Target, the putative acyl-CoA thioester hydrolase ykhA from Bacillales: MLAYIDEIAAITAMKHAKGLVVTASIDSVDFLSAAHVGDILEIESIVSSTGRSSMEVYVRVVSRNIETGEEKLTTESFVTMVAVNEEGKPVPVPAIYPETDEEKRLFETGPARREHRKQKRALPH

Starting binder, a 126-residue nanobody numbered sequentially along its chain: EVQLLESGGGLVQAGDSLRLSCAASGRVSSIHVMGWFRQAPGKEREFVAAIFWRTGYGYYADSVKGRFTISRDNAKNTVYLQMNSLKPEDTAIYYCAAASRNAFGRIVSENAYNYWGQGTQVTVSS

The site comprised a helical face of the target from A3 to K15, the strand V21 to T23, and loop residues L20, V84, E86 and E87. The binder's CDR2 lay mainly against the helix, while CDR3 reached both helix and strand. All structures and binding effects here were computed, not observed. Each round edited the baseline, the best binder up to that point.

Round 1 made T55->M and Y59->L in CDR2. T55 had rested on target I11, and Y59 on target M14, G19 and L20. With these in place, predicted binding was weaker than for the baseline. M55 extended to target Y4 and E7, but L59 kept only M14, and binder I107 slipped off L20. The added helix contact may not have repaid the losses around L20.

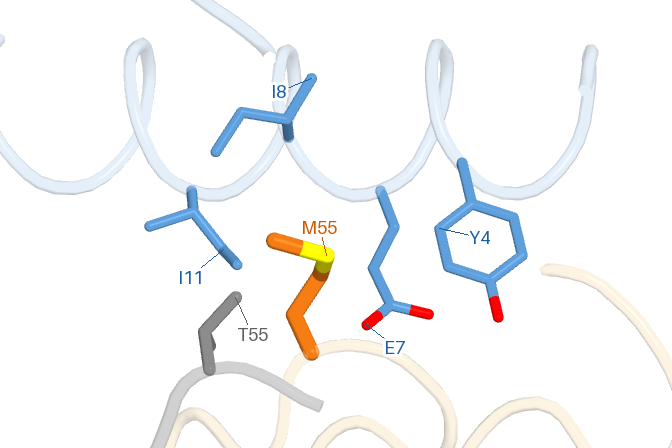
T55->M near target Y4, E7, I8 and I11, with the old side chain gray, the new one orange and the target blue. Here and below, any dashes link polar atoms that lie close in one sampled model; some don't hold up in repeat predictions, and the text doesn't count them.

Round 2 made A103->D and S109->R in CDR3, where neither residue had held a steady contact. The pair was flagged as probably tighter than the baseline and was carried forward. D103 still had no steady partner, while R109 hydrogen-bonded to the backbone of target E86 and E87. Arginine's reach and positive charge plausibly suited this acidic loop, though the edits were not separated.

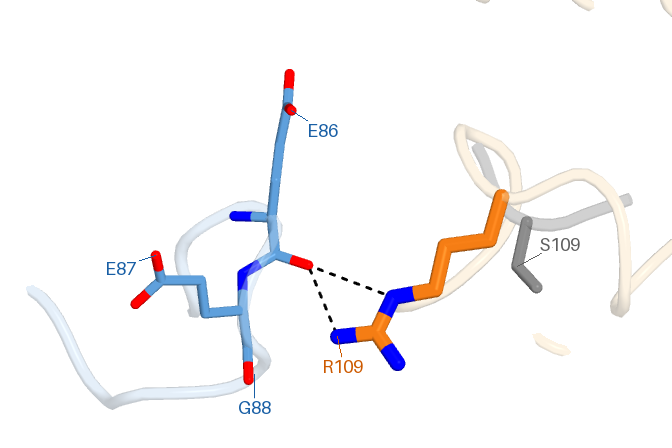
S109->R beside target E86, E87 and G88.

Round 3 made F52->V and R54->Y in CDR2. F52 had lain against target I11 and M14, and R54 had touched target Y4 and formed a salt bridge with E7. Logged against the baseline, the prediction was far worse. No reliable complex emerged, perhaps because a broad nonpolar ring and a charge pair were removed together.

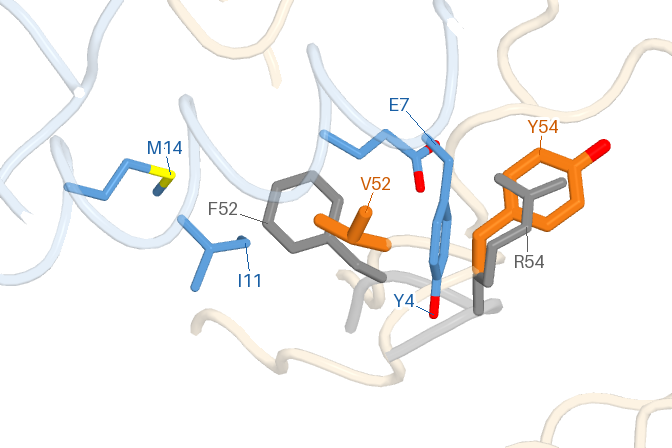
F52->V and R54->Y with target Y4, E7, I11 and M14.

Round 4 made R54->V and Y59->G, replacing the partner of target Y4 and E7 and the ring over target M14, G19 and L20. With both edits, binding was predicted to be much weaker than for the baseline. The binder found no dependable placement. Valine could offer E7 no polar side chain, and glycine probably left the nonpolar patch uncovered.

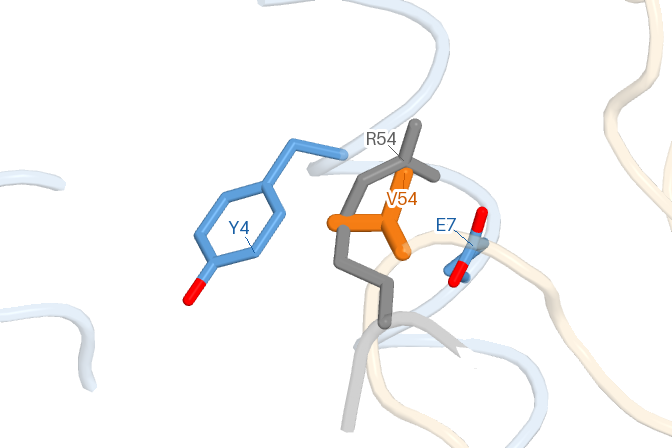
R54->V beside target Y4 and E7.

Round 5 combined Y59->L with G105->Y in CDR3. Y59 had covered target M14, G19 and L20, and G105 had made a backbone hydrogen bond to the target strand at V21. This variant was flagged as probably far looser than the baseline, and its position was uncertain. Y59->L had been less costly in round 1, which cast suspicion on bulk beside the strand.

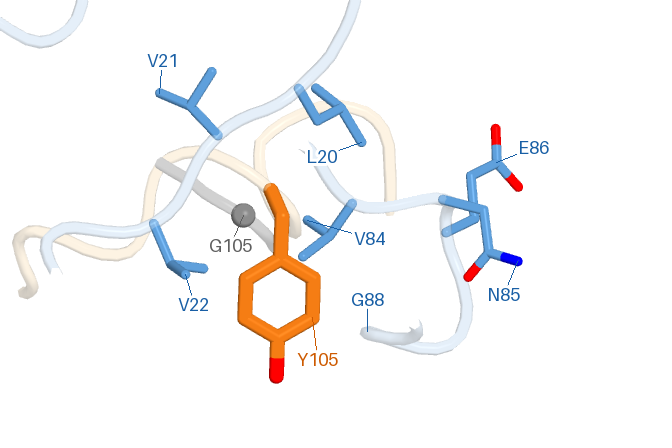
G105->Y near target L20, V21, V22 and V84.

Round 6 made V33->I in CDR1 and I107->M in CDR3. V33 had no steady contact, and I107 had leaned on target L20. The computed result against the baseline was far better, and both edits were kept. M107 now met target M14, while I33 stayed out of steady contact. In CDR2, R54 and T55 gained backbone hydrogen bonds to target E7 and T55 reached Y4, although R54's salt bridge and Y57's contacts with M14 and K15 lapsed. Either edit might have reseated CDR2 on the helix.

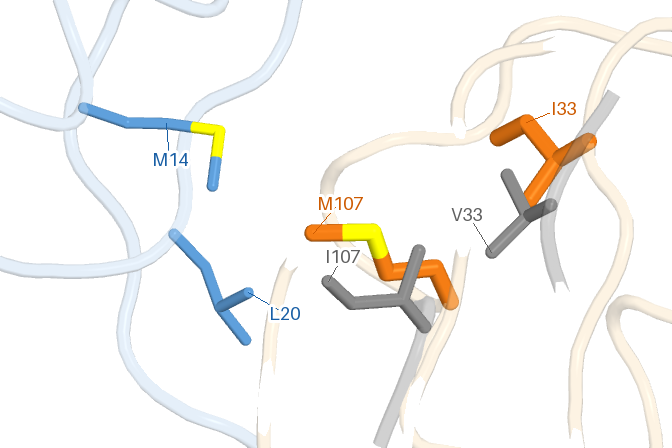
I107->M and V33->I, with target M14 and L20.

Round 7 made W53->R in CDR2 and M107->V. W53 had only grazed target E7, and M107 had rested on target M14. With this pair, modelled binding was much weaker than for the baseline. R53 also merely grazed E7, V107 hardly reached L20, and binder T55 lost target Y4 and I8. Valine may have been too short, or the tryptophan may have supported the loop's shape.

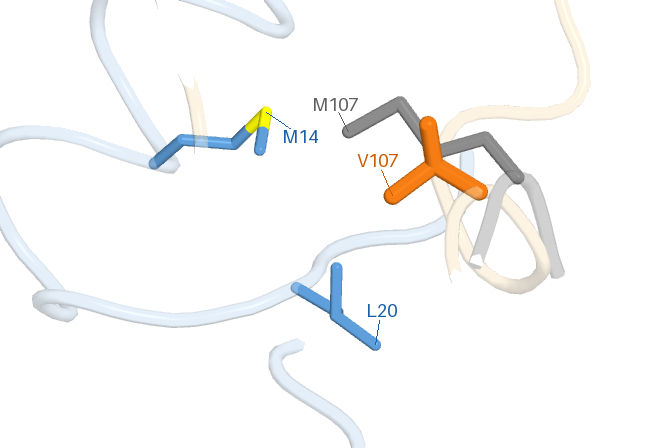
M107->V near target M14 and L20.

Round 8 made M107->I and V108->T, at CDR3 residues touching target M14 and L20 respectively. The pair was flagged as probably indistinguishable from the baseline, which stayed in place. I107 returned to L20, T108 brushed L20 and E86, and binder N102 lost its hydrogen bond to target D6. Methionine at 107 therefore seemed dispensable, hinting that I33 had mattered in round 6, though the contacts did not explain how.

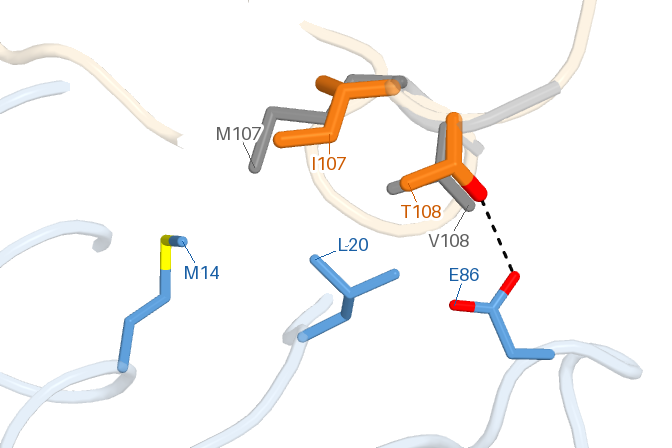
M107->I and V108->T with target M14, L20 and E86.

Round 9 made G105->L and R109->H. The old residues had hydrogen-bonded to the target backbone at V21 and E86 respectively. The prediction was logged as far worse than the baseline. H109 kept the E86 bond, but L105 lay against target V22 and E86 without the strand bond, and binder R54 and T55 lost their backbone bonds to E7. The leucine had probably displaced the binder.

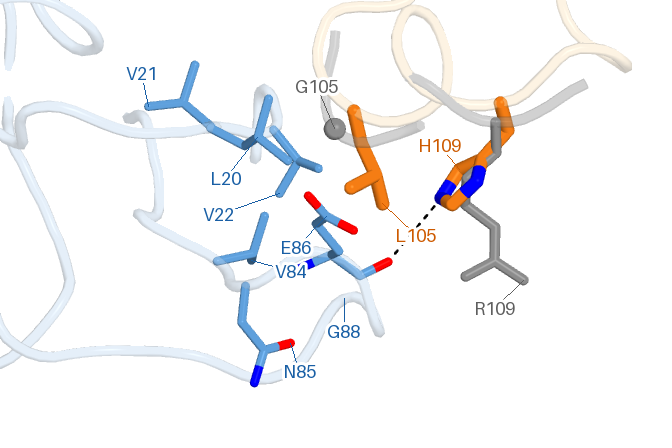
G105->L and R109->H near target V21, V22, V84 and E86.

Round 10 made F104->L and G105->T in CDR3. F104 had spanned target D6, E7, A10 and V21, next to G105's bond with V21. With these edits, expected binding was much weaker than for the baseline. L104 kept only A10, T105 traded the strand bond for contact with V22, and CDR2's backbone bonds to E7 again disappeared. Leucine apparently could not bridge helix and strand, and branched threonine may have crowded the strand.

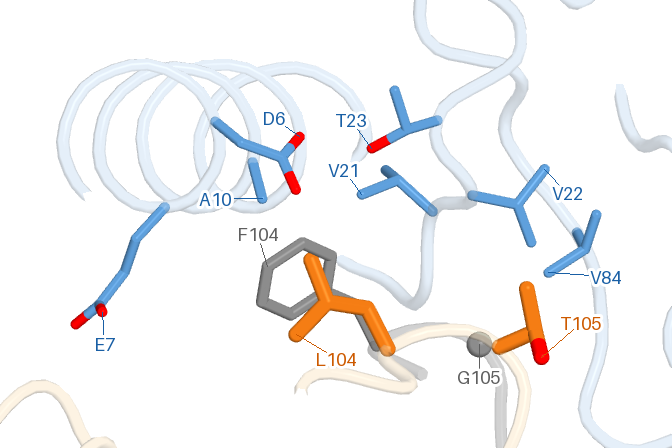
F104->L and G105->T with target D6, E7, A10, V21 and V22.

Round 11 made G105->Y and M107->P, replacing the partners of target V21 and M14. It was flagged as probably far looser than the baseline. Y105 retained the strand bond and added packing and hydrogen bonds at target D6 and E7, while P107 still touched M14. However, binder N102 and F104 lost D6, and Y59 lost L20. The tyrosine seemed to take over its neighbours' space, and proline may have strained the loop.

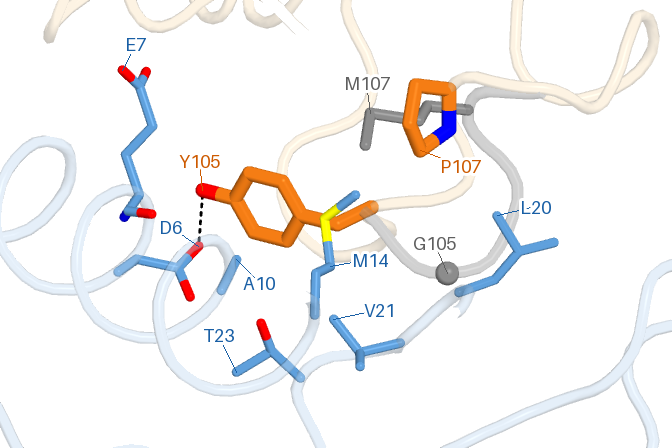
G105->Y and M107->P, with the old binder laid onto the new pose, near target D6, E7, A10, M14 and V21.

Round 12 made Y57->N and Y59->P in CDR2, where the rings had covered target I11 and the M14 and L20 patch respectively. Against the baseline, the computed outcome was far worse. No trustworthy arrangement was found. Both edits removed aromatic surface from nonpolar partners, and proline may also have distorted the binder's backbone.

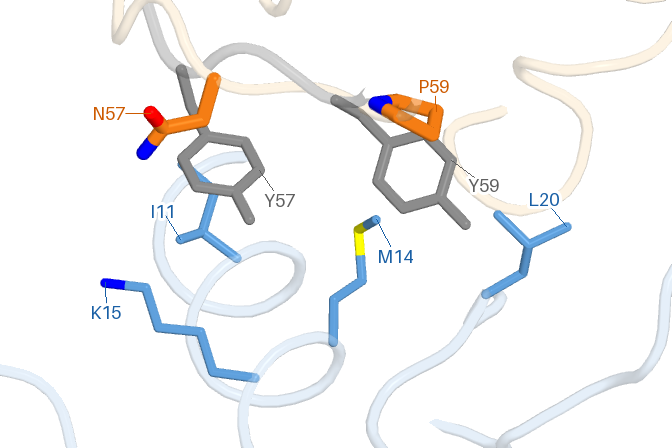
Y57->N and Y59->P with target I11, M14, K15 and L20.

Round 13 made D103->G and R109->S. D103 had no steady partner, and R109 had bonded to the backbone of target E86. With both in place, predicted binding was weaker than for the baseline. Neither new residue held a steady contact. This mirrored round 2 and fitted a useful bond from 109, although extra flexibility at 103 could also have contributed.

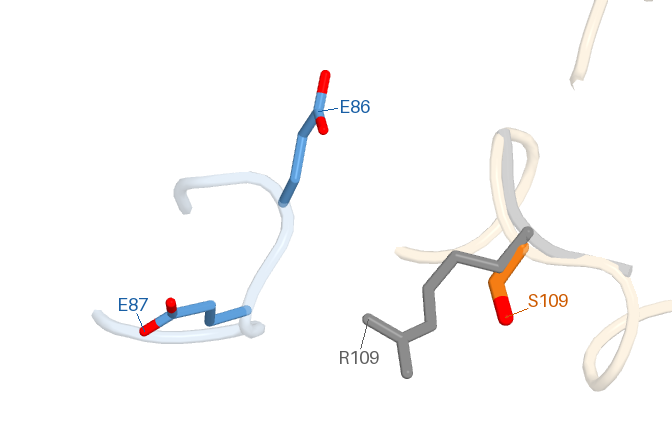
R109->S beside target E86 and E87.

Round 14 made Y59->S and F104->L. Y59 had touched target M14 and L20, and F104 had touched target D6, E7, A10 and V21. The variant was flagged as probably far looser than the baseline. Its placement was unresolved, plausibly because CDR2 and CDR3 each lost an aromatic anchor at once.

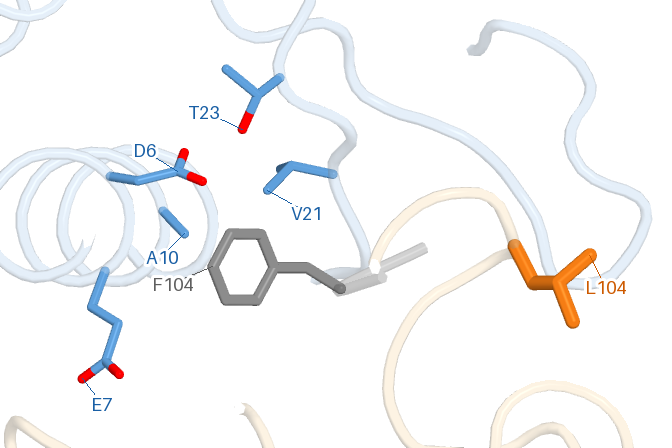
F104->L, with the variant laid onto the earlier design's pose, near target D6, E7, A10, V21 and T23.

Round 15 made N102->T and F104->H in CDR3. N102 had hydrogen-bonded to target D6, and F104 had bridged helix and strand. The prediction was logged as worse than the baseline. T102 lost steady contact, while H104 kept target A10 and V21 and hydrogen-bonded to D6 and T23. Binder T55 came away from Y4 and I8. The loss was milder than in either round with L104, suggesting that a flat ring helped even when polar.

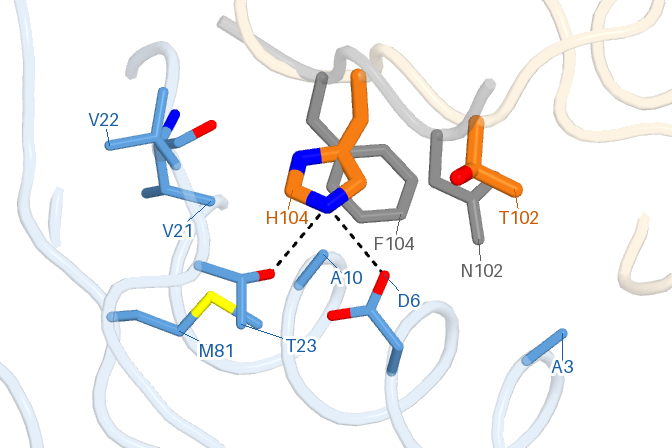
F104->H and N102->T with target D6, A10, V21 and T23.

Round 16 made F52->V and N102->W. F52 had covered target E7, I11 and M14, and N102 had bonded to target D6. With the pair in place, modelled binding was much weaker than for the baseline. V52 only skimmed E7 and I11, and W102 lay on E7 without the D6 bond. Binder R54 regained its salt bridge, but CDR2's backbone bonds to E7 went. Valine probably left a gap over the helix.

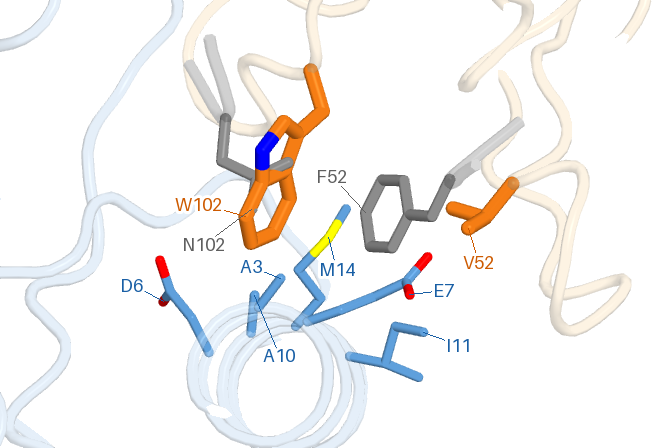
F52->V and N102->W with target D6, E7, I11 and M14.

Round 17 made R54->N and Y59->R. R54 had lain along target A3, Y4 and E7 with a backbone bond to E7, and Y59 had covered target M14 and L20. The pair was flagged as probably looser than the baseline. N54 lost A3 but kept Y4 and the backbone bond, adding another hydrogen bond to E7. R59 touched only L20. Asparagine looked a partial substitute, while arginine seemed a poorer cover for the nonpolar patch.

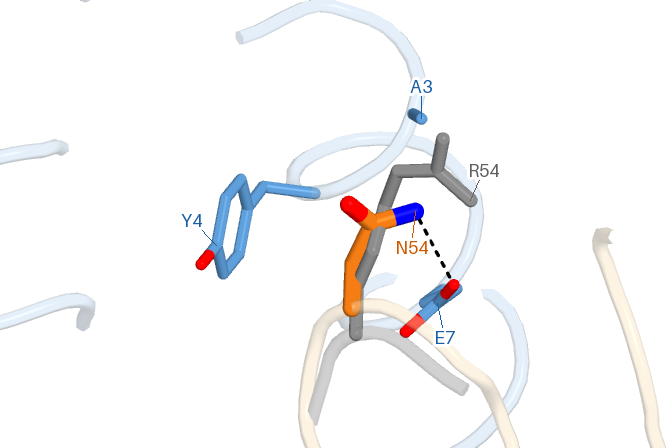
R54->N beside target A3, Y4 and E7.

Round 18 made F52->L and Y57->I. F52 had spanned target E7, I11 and M14, and Y57 had rested on I11. The computed result was far worse than the baseline. L52 kept E7 and I11 but lost M14, I57 still touched I11, and binder T55 lost Y4. These modest changes only partly explained so large a drop, but suggested that hydrophobicity alone could not replace the rings.

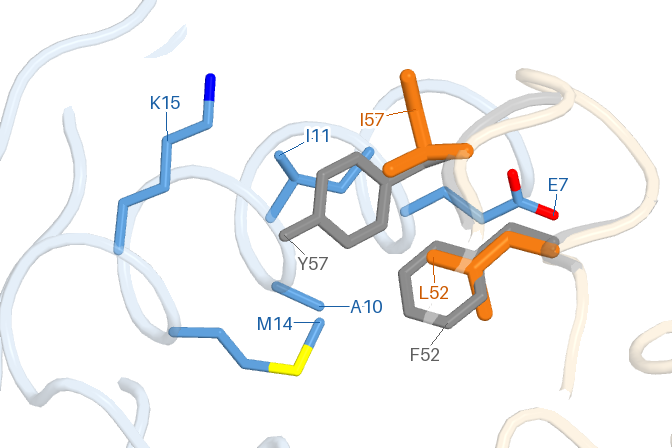
F52->L and Y57->I with target E7, I11, M14 and K15.

The best design overall came from round 6 and carried V33->I, A103->D, I107->M and S109->R. It was predicted to bind far better than the starting nanobody, with a confidently modelled interface.

Final sequence: EVQLLESGGGLVQAGDSLRLSCAASGRVSSIHIMGWFRQAPGKEREFVAAIFWRTGYGYYADSVKGRFTISRDNAKNTVYLQMNSLKPEDTAIYYCAAASRNDFGRMVRENAYNYWGQGTQVTVSS

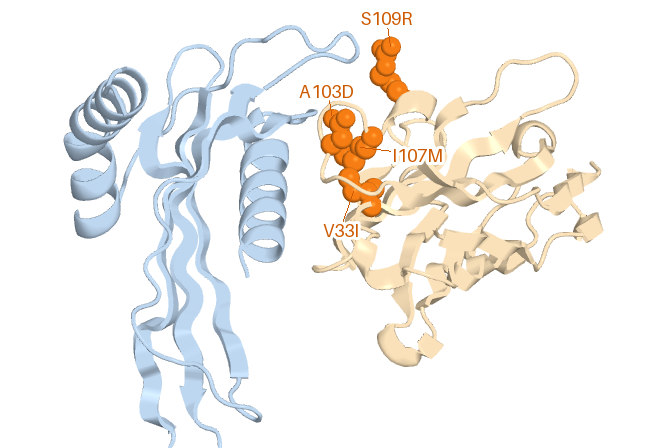
The final complex, with the target pale blue, the binder pale orange and the side chains that differ from the start as orange spheres.

Since edits always came in pairs, preferences at single positions remained inferences. The predictions favored aromatic cover on this target: binder F52 over target E7, I11 and M14, Y57 on I11, Y59 over M14 and L20, and F104 between the helix and V21. They favored glycine at binder 105, bonded to the target strand, and polar partners for the acidic helix residues, with binder R54 and T55 at E7 and N102 at D6. Backbone bonds from CDR2 to E7 accompanied better predictions than the salt bridge did.

At the edge, the predictions favored a sizeable nonpolar residue such as methionine or isoleucine at binder 107, and arginine at 109 reaching the target's E86 loop. Binder I33 and D103 belonged to favored pairs without any steady contact to explain them. The changes to avoid, by these predictions, were shrinking the aromatic residues, adding a side chain at 105, and gaining local contacts at the cost of the surrounding fit.